# Mutating a nanobody against a biotin/lipoyl-binding carrier protein

The target is a biotin/lipoyl-binding carrier protein from Actinomycetes, possibly a single domain of a larger chain. The binder is a nanobody (VHH) of 126 residues.

Target sequence: MAEEVRAEIPANVLRIEVEVGQEVKAGQTLVLLESMKMEIPAVPEEPGRVARIAVAAGDVIQEGDLIAVLE

Starting nanobody: QVQLQESGGGLVQAGGSLRLSCAASGNISSLRLVGWYRQAPGKERELVASILSDDFTLYADSVKGRFTISRDNAKNTVYLQMNSLKPEDTAVYYCAAIQSRGYVLLPQDPSSYDYWGQGTQVTVSS

Co-folded model of the target and the binder:
Amino acid sequence: MAEEVRAEIPANVLRIEVEVGQEVKAGQTLVLLESMKMEIPAVPEEPGRVARIAVAAGDVIQEGDLIAVLE
Amino acid sequence: QVQLQESGGGLVQAGGSLRLSCAASGNISSLRLVGWYRQAPGKERELVASILSDDFTLYADSVKGRFTISRDNAKNTVYLQMNSLKPEDTAVYYCAAIQSRGYVLLPQDPSSYDYWGQGTQVTVSS
């Protein structure tokens, strides 16, 4: 089952913490976001392998935007 | 239900060290983040440090290089090692945890935390 990790608030992307193909656990930081000078880790709810990273450092993203897909 | 209990506070001279402990009871398998907050008299609570379930850590700028957060999973305990203490570090220190599900964590938003400890006083004399 694919898991789509999506932004739940508007944010800037500070950095990517994982690579495509990497195995990750539930709650593992995938991407570090920033909003109103607060650092906001984005994490999956389930374990999986990173199939896609849909964002890059420096991006401005909105609520609902895709961050990553895990398979 | 998780209960959090802080320990290790006390009186210390400036330049000294203390280690705070946050012992968790109940089911901690769903905790996504444990954080240390502090509240000085007349000020709002502020995040000092947090540790995620993957050991990712975040620190307030005012404590970087002096404080270290860590976790001992076998003991269900999170630690805050505080070195090079200053009088401005004087505060009540609270352990708190996020259990809530979702794709983003808000460590610096106190309303996002599901559990809070009772607090432990740290006093740094000049």
């Amino acid at each position: 089952m694919a898991e789509e990790v999506r932004a739940e608030i508007p944010a800037n992307v500070l950095r990517i913490e994982v690579e495509v193909g990497q195995e990750v656990k539930a709650g593992q930081t995938l991407v570090l976001l920033e909003s109103m000078k607060m650092e906001i880790p984005a994490v999956p709810e389930e374990p999986g392998r990173v199939a896609r990273i849909a964002v890059a450092a420096g991006d401005v993203i909105q609520e609902g935007d895709l961050i990553a897909v895990l398979e | 239900q998780v209960q959090l209990q802080e320990s290790g506070g006390g009186l210390v001279q400036a330049g000294g060290s203390l280690r705070l402990s946050c012992a968790a009871s109940g089911n901690i398998s769903s905790l996504r983040l444990v954080g240390w907050y502090r509240q000085a008299p007349g000020k709002e609570r502020e995040l000092v440090a947090s540790i995620l379930s993957d050991d990712f850590t975040l620190y307030a700028d005012s404590v970087k290089g002096r404080f270290t957060i860590s976790r001992d999973n076998a003991k269900n305990t999170v630690y805050l090692q505080m070195n090079s203490l200053k009088p401005e570090d004087t505060a009540v220190y609270y352990c708190a945890a996020i259990q809530s599900r979702g794709y983003v964590l808000l460590p610096q938003d106190p309303s996002s935390y599901d559990y809070w400890g009772q607090g432990t006083q740290v006093t740094v004399s000049s």

The site combines the target's strand around I40 and P41 with neighbouring strands and loops, including a patch near T29 and L32 and the acidic residues E3, E8 and E45. The nanobody meets it through CDR2 and CDR3. Numbering is sequential along each chain and follows no antibody scheme.

Every structure and outcome here comes from computation, not from an assay. Each trial mutates the parent sequence, the best design up to that point, and is compared with it.

## Trial 1: S53I

With S53I in CDR2, computed binding goes up sharply. The serine only grazes target A26 and G27, whereas isoleucine rests against G27. Glycine leaves its backbone exposed, and a larger nonpolar side chain plausibly covers that surface better. I53 enters the parent sequence.

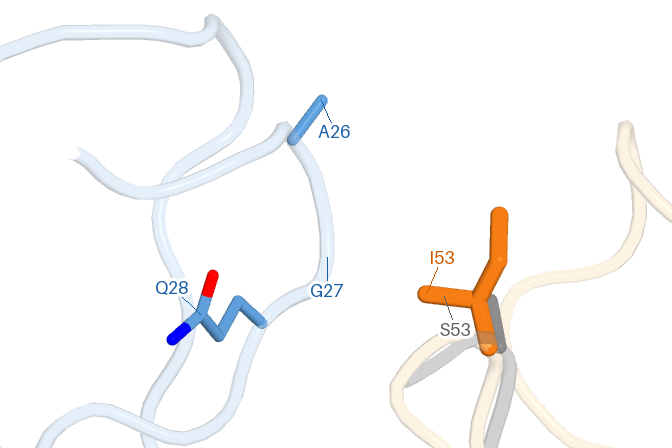
S53I beside target A26, G27 and Q28, with the old side chain gray, the new one orange and target residues blue. Here and below, any dashes link polar atoms that lie close in one sampled model; the description keeps to bonds found in a majority of the models.

## Trial 2: Y103R

Y103R in CDR3 is predicted to be very harmful. The tyrosine lies against target E3, V5, E8 and E45 and makes hydrogen bonds involving E4, E8 and V43. Arginine might seem suited to so many glutamates, but the variant has no reliable pose to inspect. Losing the ring may leave the loop poorly anchored. The mutation is dropped.

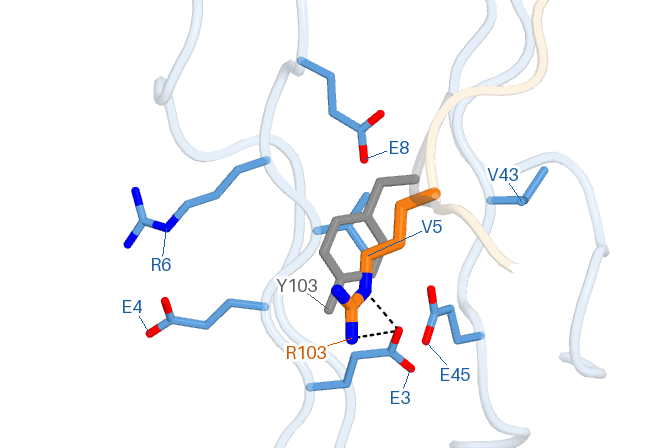
Y103R among target E3, E4, V5, R6, E8, V43 and E45.

## Trial 3: D54Y and G102D

The variant with D54Y in CDR2 and G102D in CDR3 is predicted to bind far more weakly. In the parent sequence, D54 touches target Q28 and hydrogen-bonds to both the side chain and backbone of T29, while the G102 backbone bonds to target E45. The variant cannot be placed with confidence. Lost T29 bonds or a new negative charge near E45 could be responsible, and neither mutation is kept.

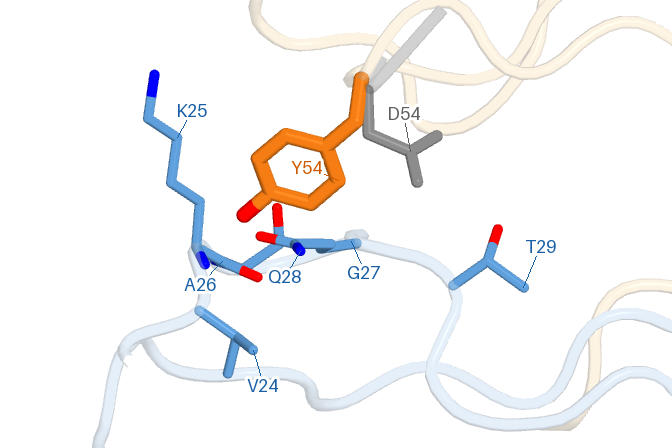
D54Y, laid onto the earlier design's pose, beside target residues V24 through T29.

## Trial 4: Y103R and V104F

Pairing Y103R with V104F in CDR3 makes computed binding go up. R103 forms salt bridges with target E3 and E45, while keeping the V5 contact and the backbone bond to V43. V104 touched target E8 and I40; phenylalanine loses the backbone bond to E8 but also reaches L33, A42 and I67. Nearby, binder G102 loses its bond to target E45.

Only V104F separates this variant from trial 2, so it is what makes the arginine workable, probably by anchoring the loop in a hydrophobic patch. Whether arginine improves on tyrosine here is untested. Both mutations carry forward.

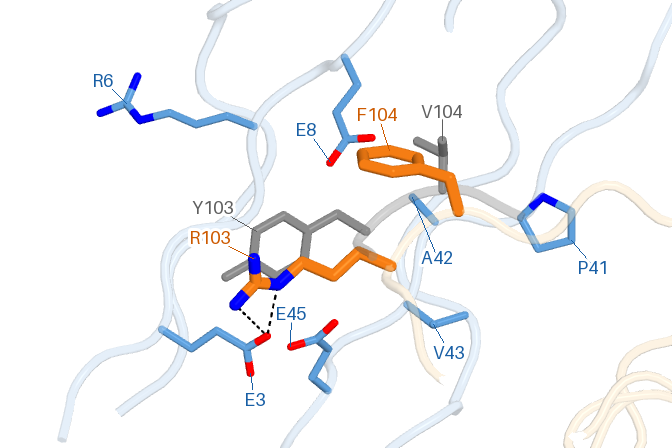
Y103R and V104F with target E3, R6, E8, P41, A42, V43 and E45.

## Trial 5: F56Y

Computed binding falls steeply with F56Y in CDR2. Phenylalanine sits against target E17, T29 and L32. Tyrosine adds hydrogen bonds to R15 and E17 but loses L32. Exposed polar bonds compete with water, so they may be poor compensation for a snug nonpolar fit. F56 stays.

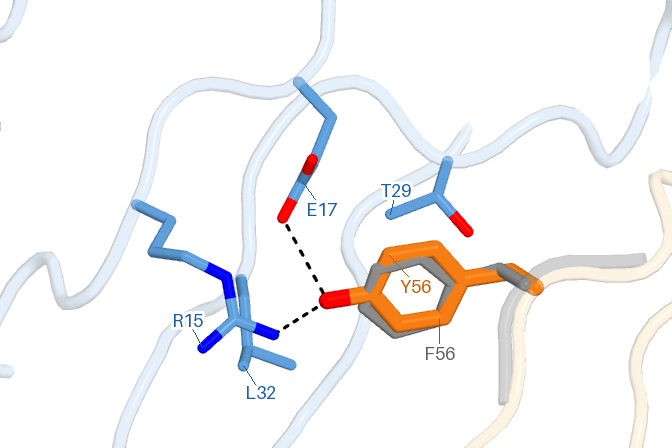
F56Y near target R15, E17, T29 and L32.

## Trial 6: R101Y and Q108M

Together, the CDR3 mutations R101Y and Q108M are predicted to be strongly harmful. R101 has a salt bridge with target E46 and a hydrogen bond to the E45 backbone, while tyrosine finds no lasting contact. Methionine at 108 still touches target M38 but lacks glutamine's bond to the E39 backbone. Either polar loss could matter, and the pair is discarded.

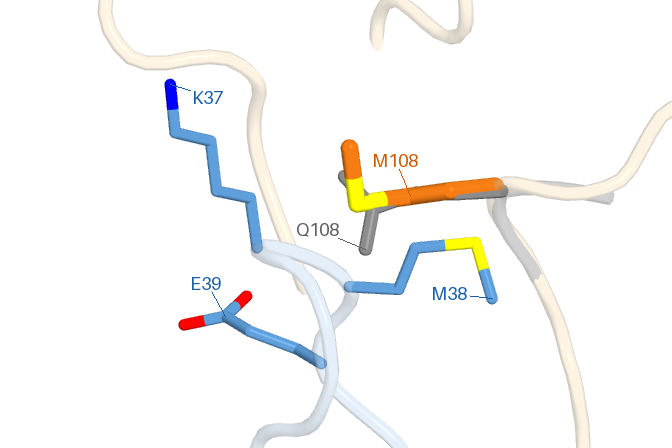
Q108M beside target K37, M38 and E39.

## Trial 7: D54R and L106I

With D54R in CDR2 and L106I in CDR3, the nanobody is predicted to bind much more weakly. No dependable pose emerges. Arginine replaces the short hydrogen-bond acceptor at target T29 with a long, positive donor, and isoleucine changes the branching of the side chain that meets target I40. Their effects cannot be separated, and the parent sequence stands.

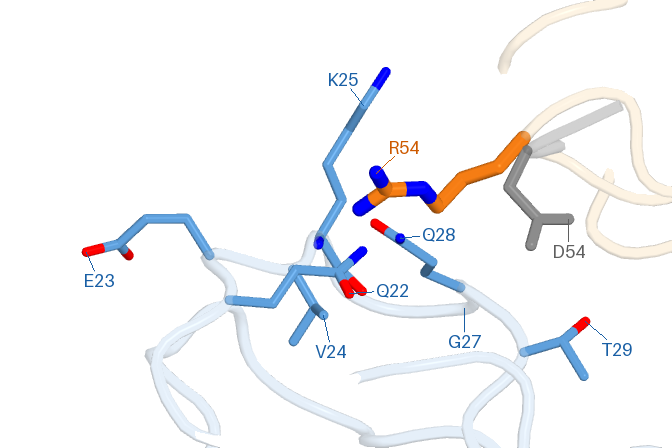
D54R, laid onto the earlier design's pose, near target Q22, E23, V24, K25, G27, Q28 and T29.

## Trial 8: R103G

R103G sends computed binding far down. Glycine keeps the backbone bond to target V43 but gives up the V5 contact and the salt bridges with E3 and E45. Binder R101 also loses its bonds to target E45 and E46, and new contacts from binder F104 to target A7, E8 and I9 do not make up the difference. The position appears to need a substantial side chain, and R103 is retained.

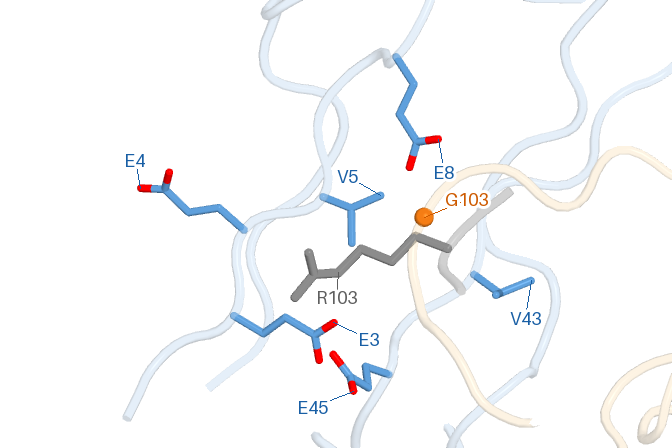
R103G among target E3, E4, V5, E8, V43 and E45.

## Trial 9: F104K

F104K is predicted to do severe harm. The modelled complex is too uncertain to give new contacts. Lysine could in principle pair with target E8, but it would probably put a charge against the nonpolar L33, I40, A42 and I67 that the ring covers. F104 remains.

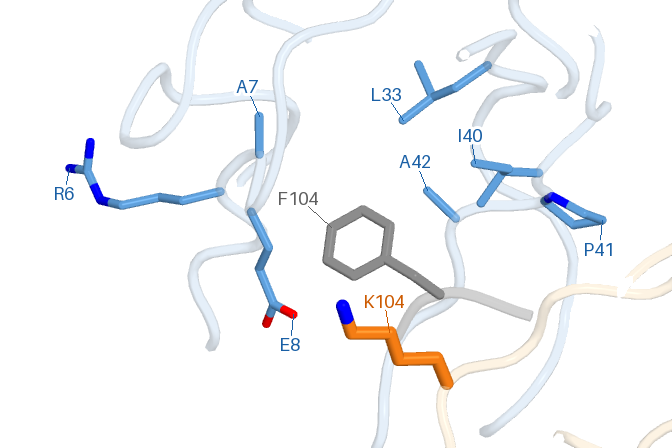
F104K, laid onto the earlier design's pose, with target R6, A7, E8, L33, I40, P41 and A42.

## Trial 10: R32K and L105Y

R32K in CDR1 with L105Y in CDR3 is predicted to be harmless, leaving computed binding about level. R32 only brushes target G27, V43 and P44, and lysine makes no persistent contact. Y105 keeps the backbone bond to target P41 while its packing shifts from P41 to V43. Binder F56 picks up target P41, and binder R101 loses its bonds to E45 and E46. Gains and losses may cancel, and neither mutation is adopted.

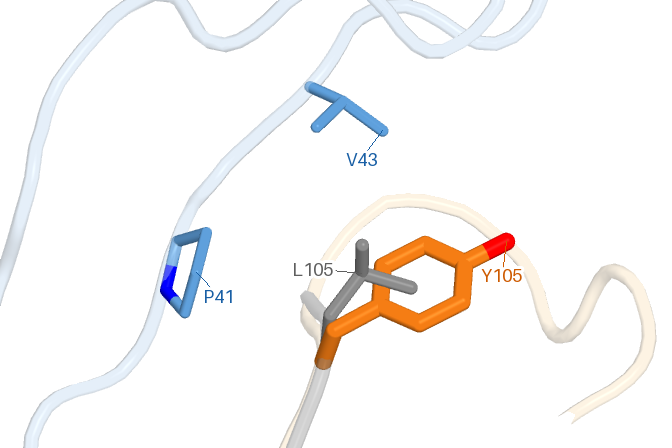
L105Y next to target P41 and V43.

## Trial 11: D54F and F56W

Computed binding drops a long way when CDR2 takes D54F and F56W. F54 lies against target K25, G27 and Q28 but cannot make the hydrogen bonds to T29. W56 keeps target T29 and L32 and trades E17 for P41. Binder I53 loses target G27, and binder L58 loses L32 and P41, suggesting that the two bulky rings unsettle the loop. Both are dropped.

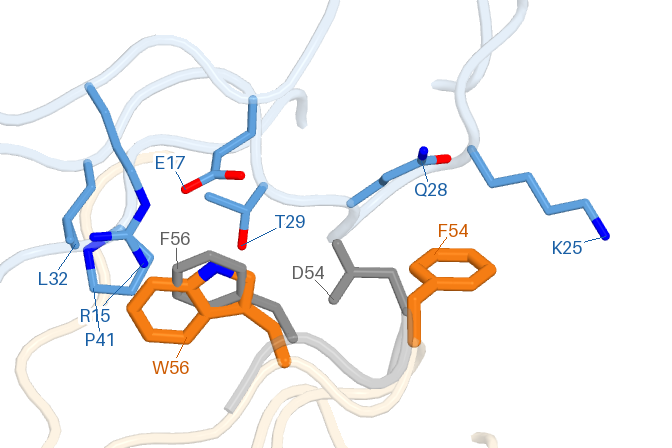
D54F and F56W with target R15, E17, K25, Q28, T29, L32 and P41.

## Trial 12: L52T and D54R

The CDR2 pair L52T and D54R is predicted to bind far more weakly than the parent sequence. The pose is again unresolved. Threonine offers less nonpolar surface to target P41 than leucine does, and arginine displaces the aspartate that bonds to T29. Every variant lacking D54 has fared badly, although each carries a second mutation. L52 and D54 stay.

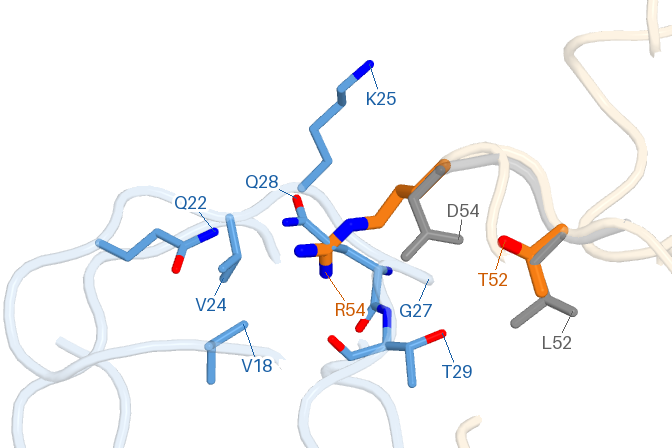
L52T and D54R, laid onto the earlier design's pose, with target V18, Q22, V24, K25, G27, Q28 and T29.

## Trial 13: L105Y and L106F

L105Y combined with L106F in CDR3 is predicted to be helpful. Y105 again keeps its backbone bond to target P41 and leans on V43. F106 meets target I40 as leucine did, perhaps covering it more fully, while binder R101 loses its salt bridge with E46. The level result of trial 10 hints that L106F contributes, but R32K was present there, so neither mutation is isolated. Both join the parent sequence.

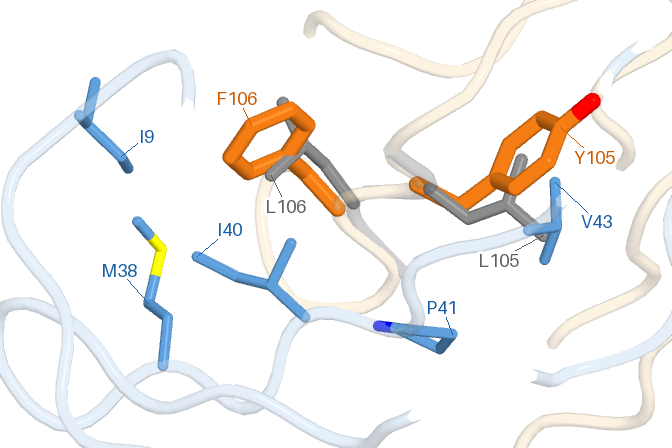
L105Y and L106F with target I9, M38, I40, P41 and V43.

## Trial 14: F104I and Y105W

F104I with Y105W takes computed binding down heavily. The variant yields no trustworthy pose. Isoleucine is nonpolar but may be too short to replace a ring that now spans target R6, E8, L33, I40, A42 and I67. Tryptophan may also be too large beside target V43. Neither is carried forward.

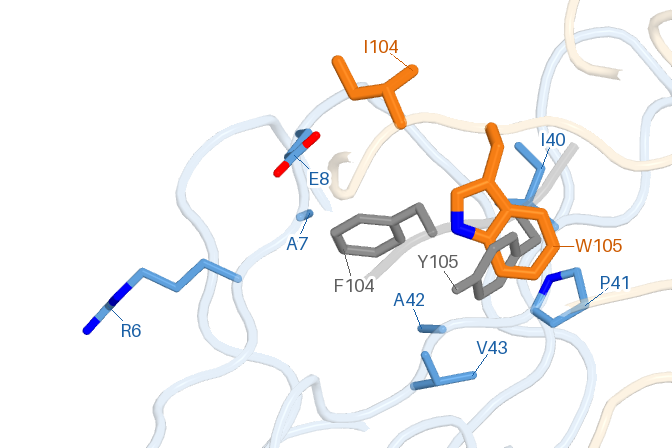
F104I and Y105W, laid onto the earlier design's pose, with target R6, A7, E8, I40, P41, A42 and V43.

## Trial 15: Y105L and Q108I

Y105L together with Q108I is predicted to be very harmful. Leucine keeps the backbone bond to target P41 and packs there again instead of on V43. I108 touches target M38 but loses the hydrogen bond to the E39 backbone. That loss also occurs in trial 6, which suggests the glutamine amide matters, though it is never changed alone. The parent sequence is unchanged.

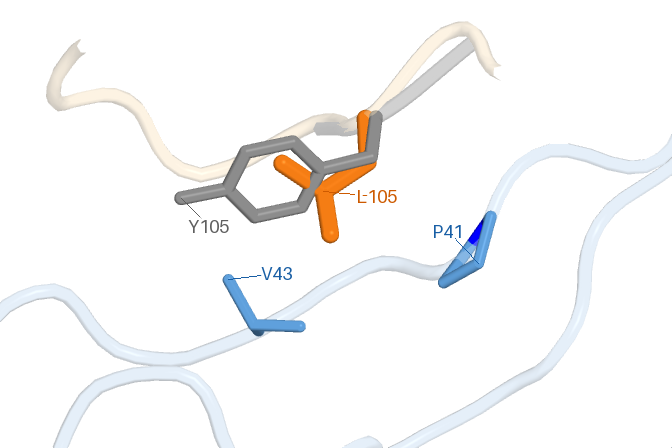
Y105L next to target P41 and V43.

## Trial 16: F56K and Y59H

With F56K and Y59H in CDR2, computed binding goes down. K56 touches only target E17, giving up T29 and L32, and binder L58 loses target L32 and P41. Position 59 has no consistent target contact with either side chain. Lost packing around 56 is the likelier cause, though an indirect effect of H59 is possible. The pair is not kept.

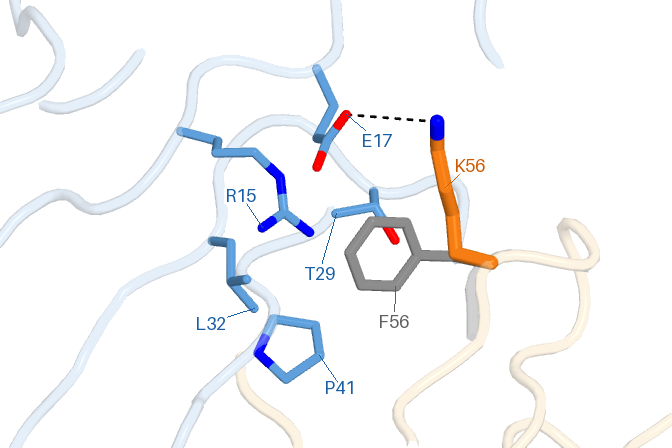
F56K near target R15, E17, T29, L32 and P41.

## The resulting design and what the target favors

The best design is that of trial 13, carrying S53I, Y103R, V104F, L105Y and L106F. It is predicted to bind far more tightly than the starting nanobody, and its interface is modelled with confidence.

Final nanobody: QVQLQESGGGLVQAGGSLRLSCAASGNISSLRLVGWYRQAPGKERELVASILIDDFTLYADSVKGRFTISRDNAKNTVYLQMNSLKPEDTAVYYCAAIQSRGRFYFPQDPSSYDYWGQGTQVTVSS

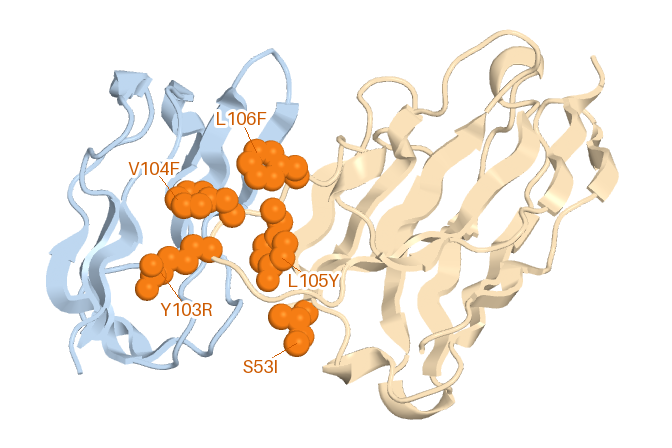
The whole final complex, with the target pale blue, the binder pale orange and side chains that differ from the start as orange spheres.

In CDR3, the predictions favor phenylalanine at 104, over target L33, I40, A42 and I67. With that ring in place, arginine at 103 can pair with target E3 and E45. Backbone bonds from binder 103 and 105 to target V43 and P41 hold the loop along the site. Y105 and F106 are favored as a pair, covering target V43 and I40, and Q108 supplies an amide for the target's E39 backbone.

In CDR2, the predictions favor a nonpolar side chain such as isoleucine at 53 against target G27, and phenylalanine at 56 against T29 and L32. Binder L52 and L58 cover target P41. The short acceptor D54 appears to suit target T29, though that evidence comes only from paired mutations.

The predictions argue against glycine at 103, arginine there while 104 is valine, lysine at 104 and an added hydroxyl at 56. Less certainly, they disfavor bulky residues at 54 and nonpolar ones at 108. Extra hydrogen bonds or complementary charges are not expected to help this interface when they come at the cost of its nonpolar packing.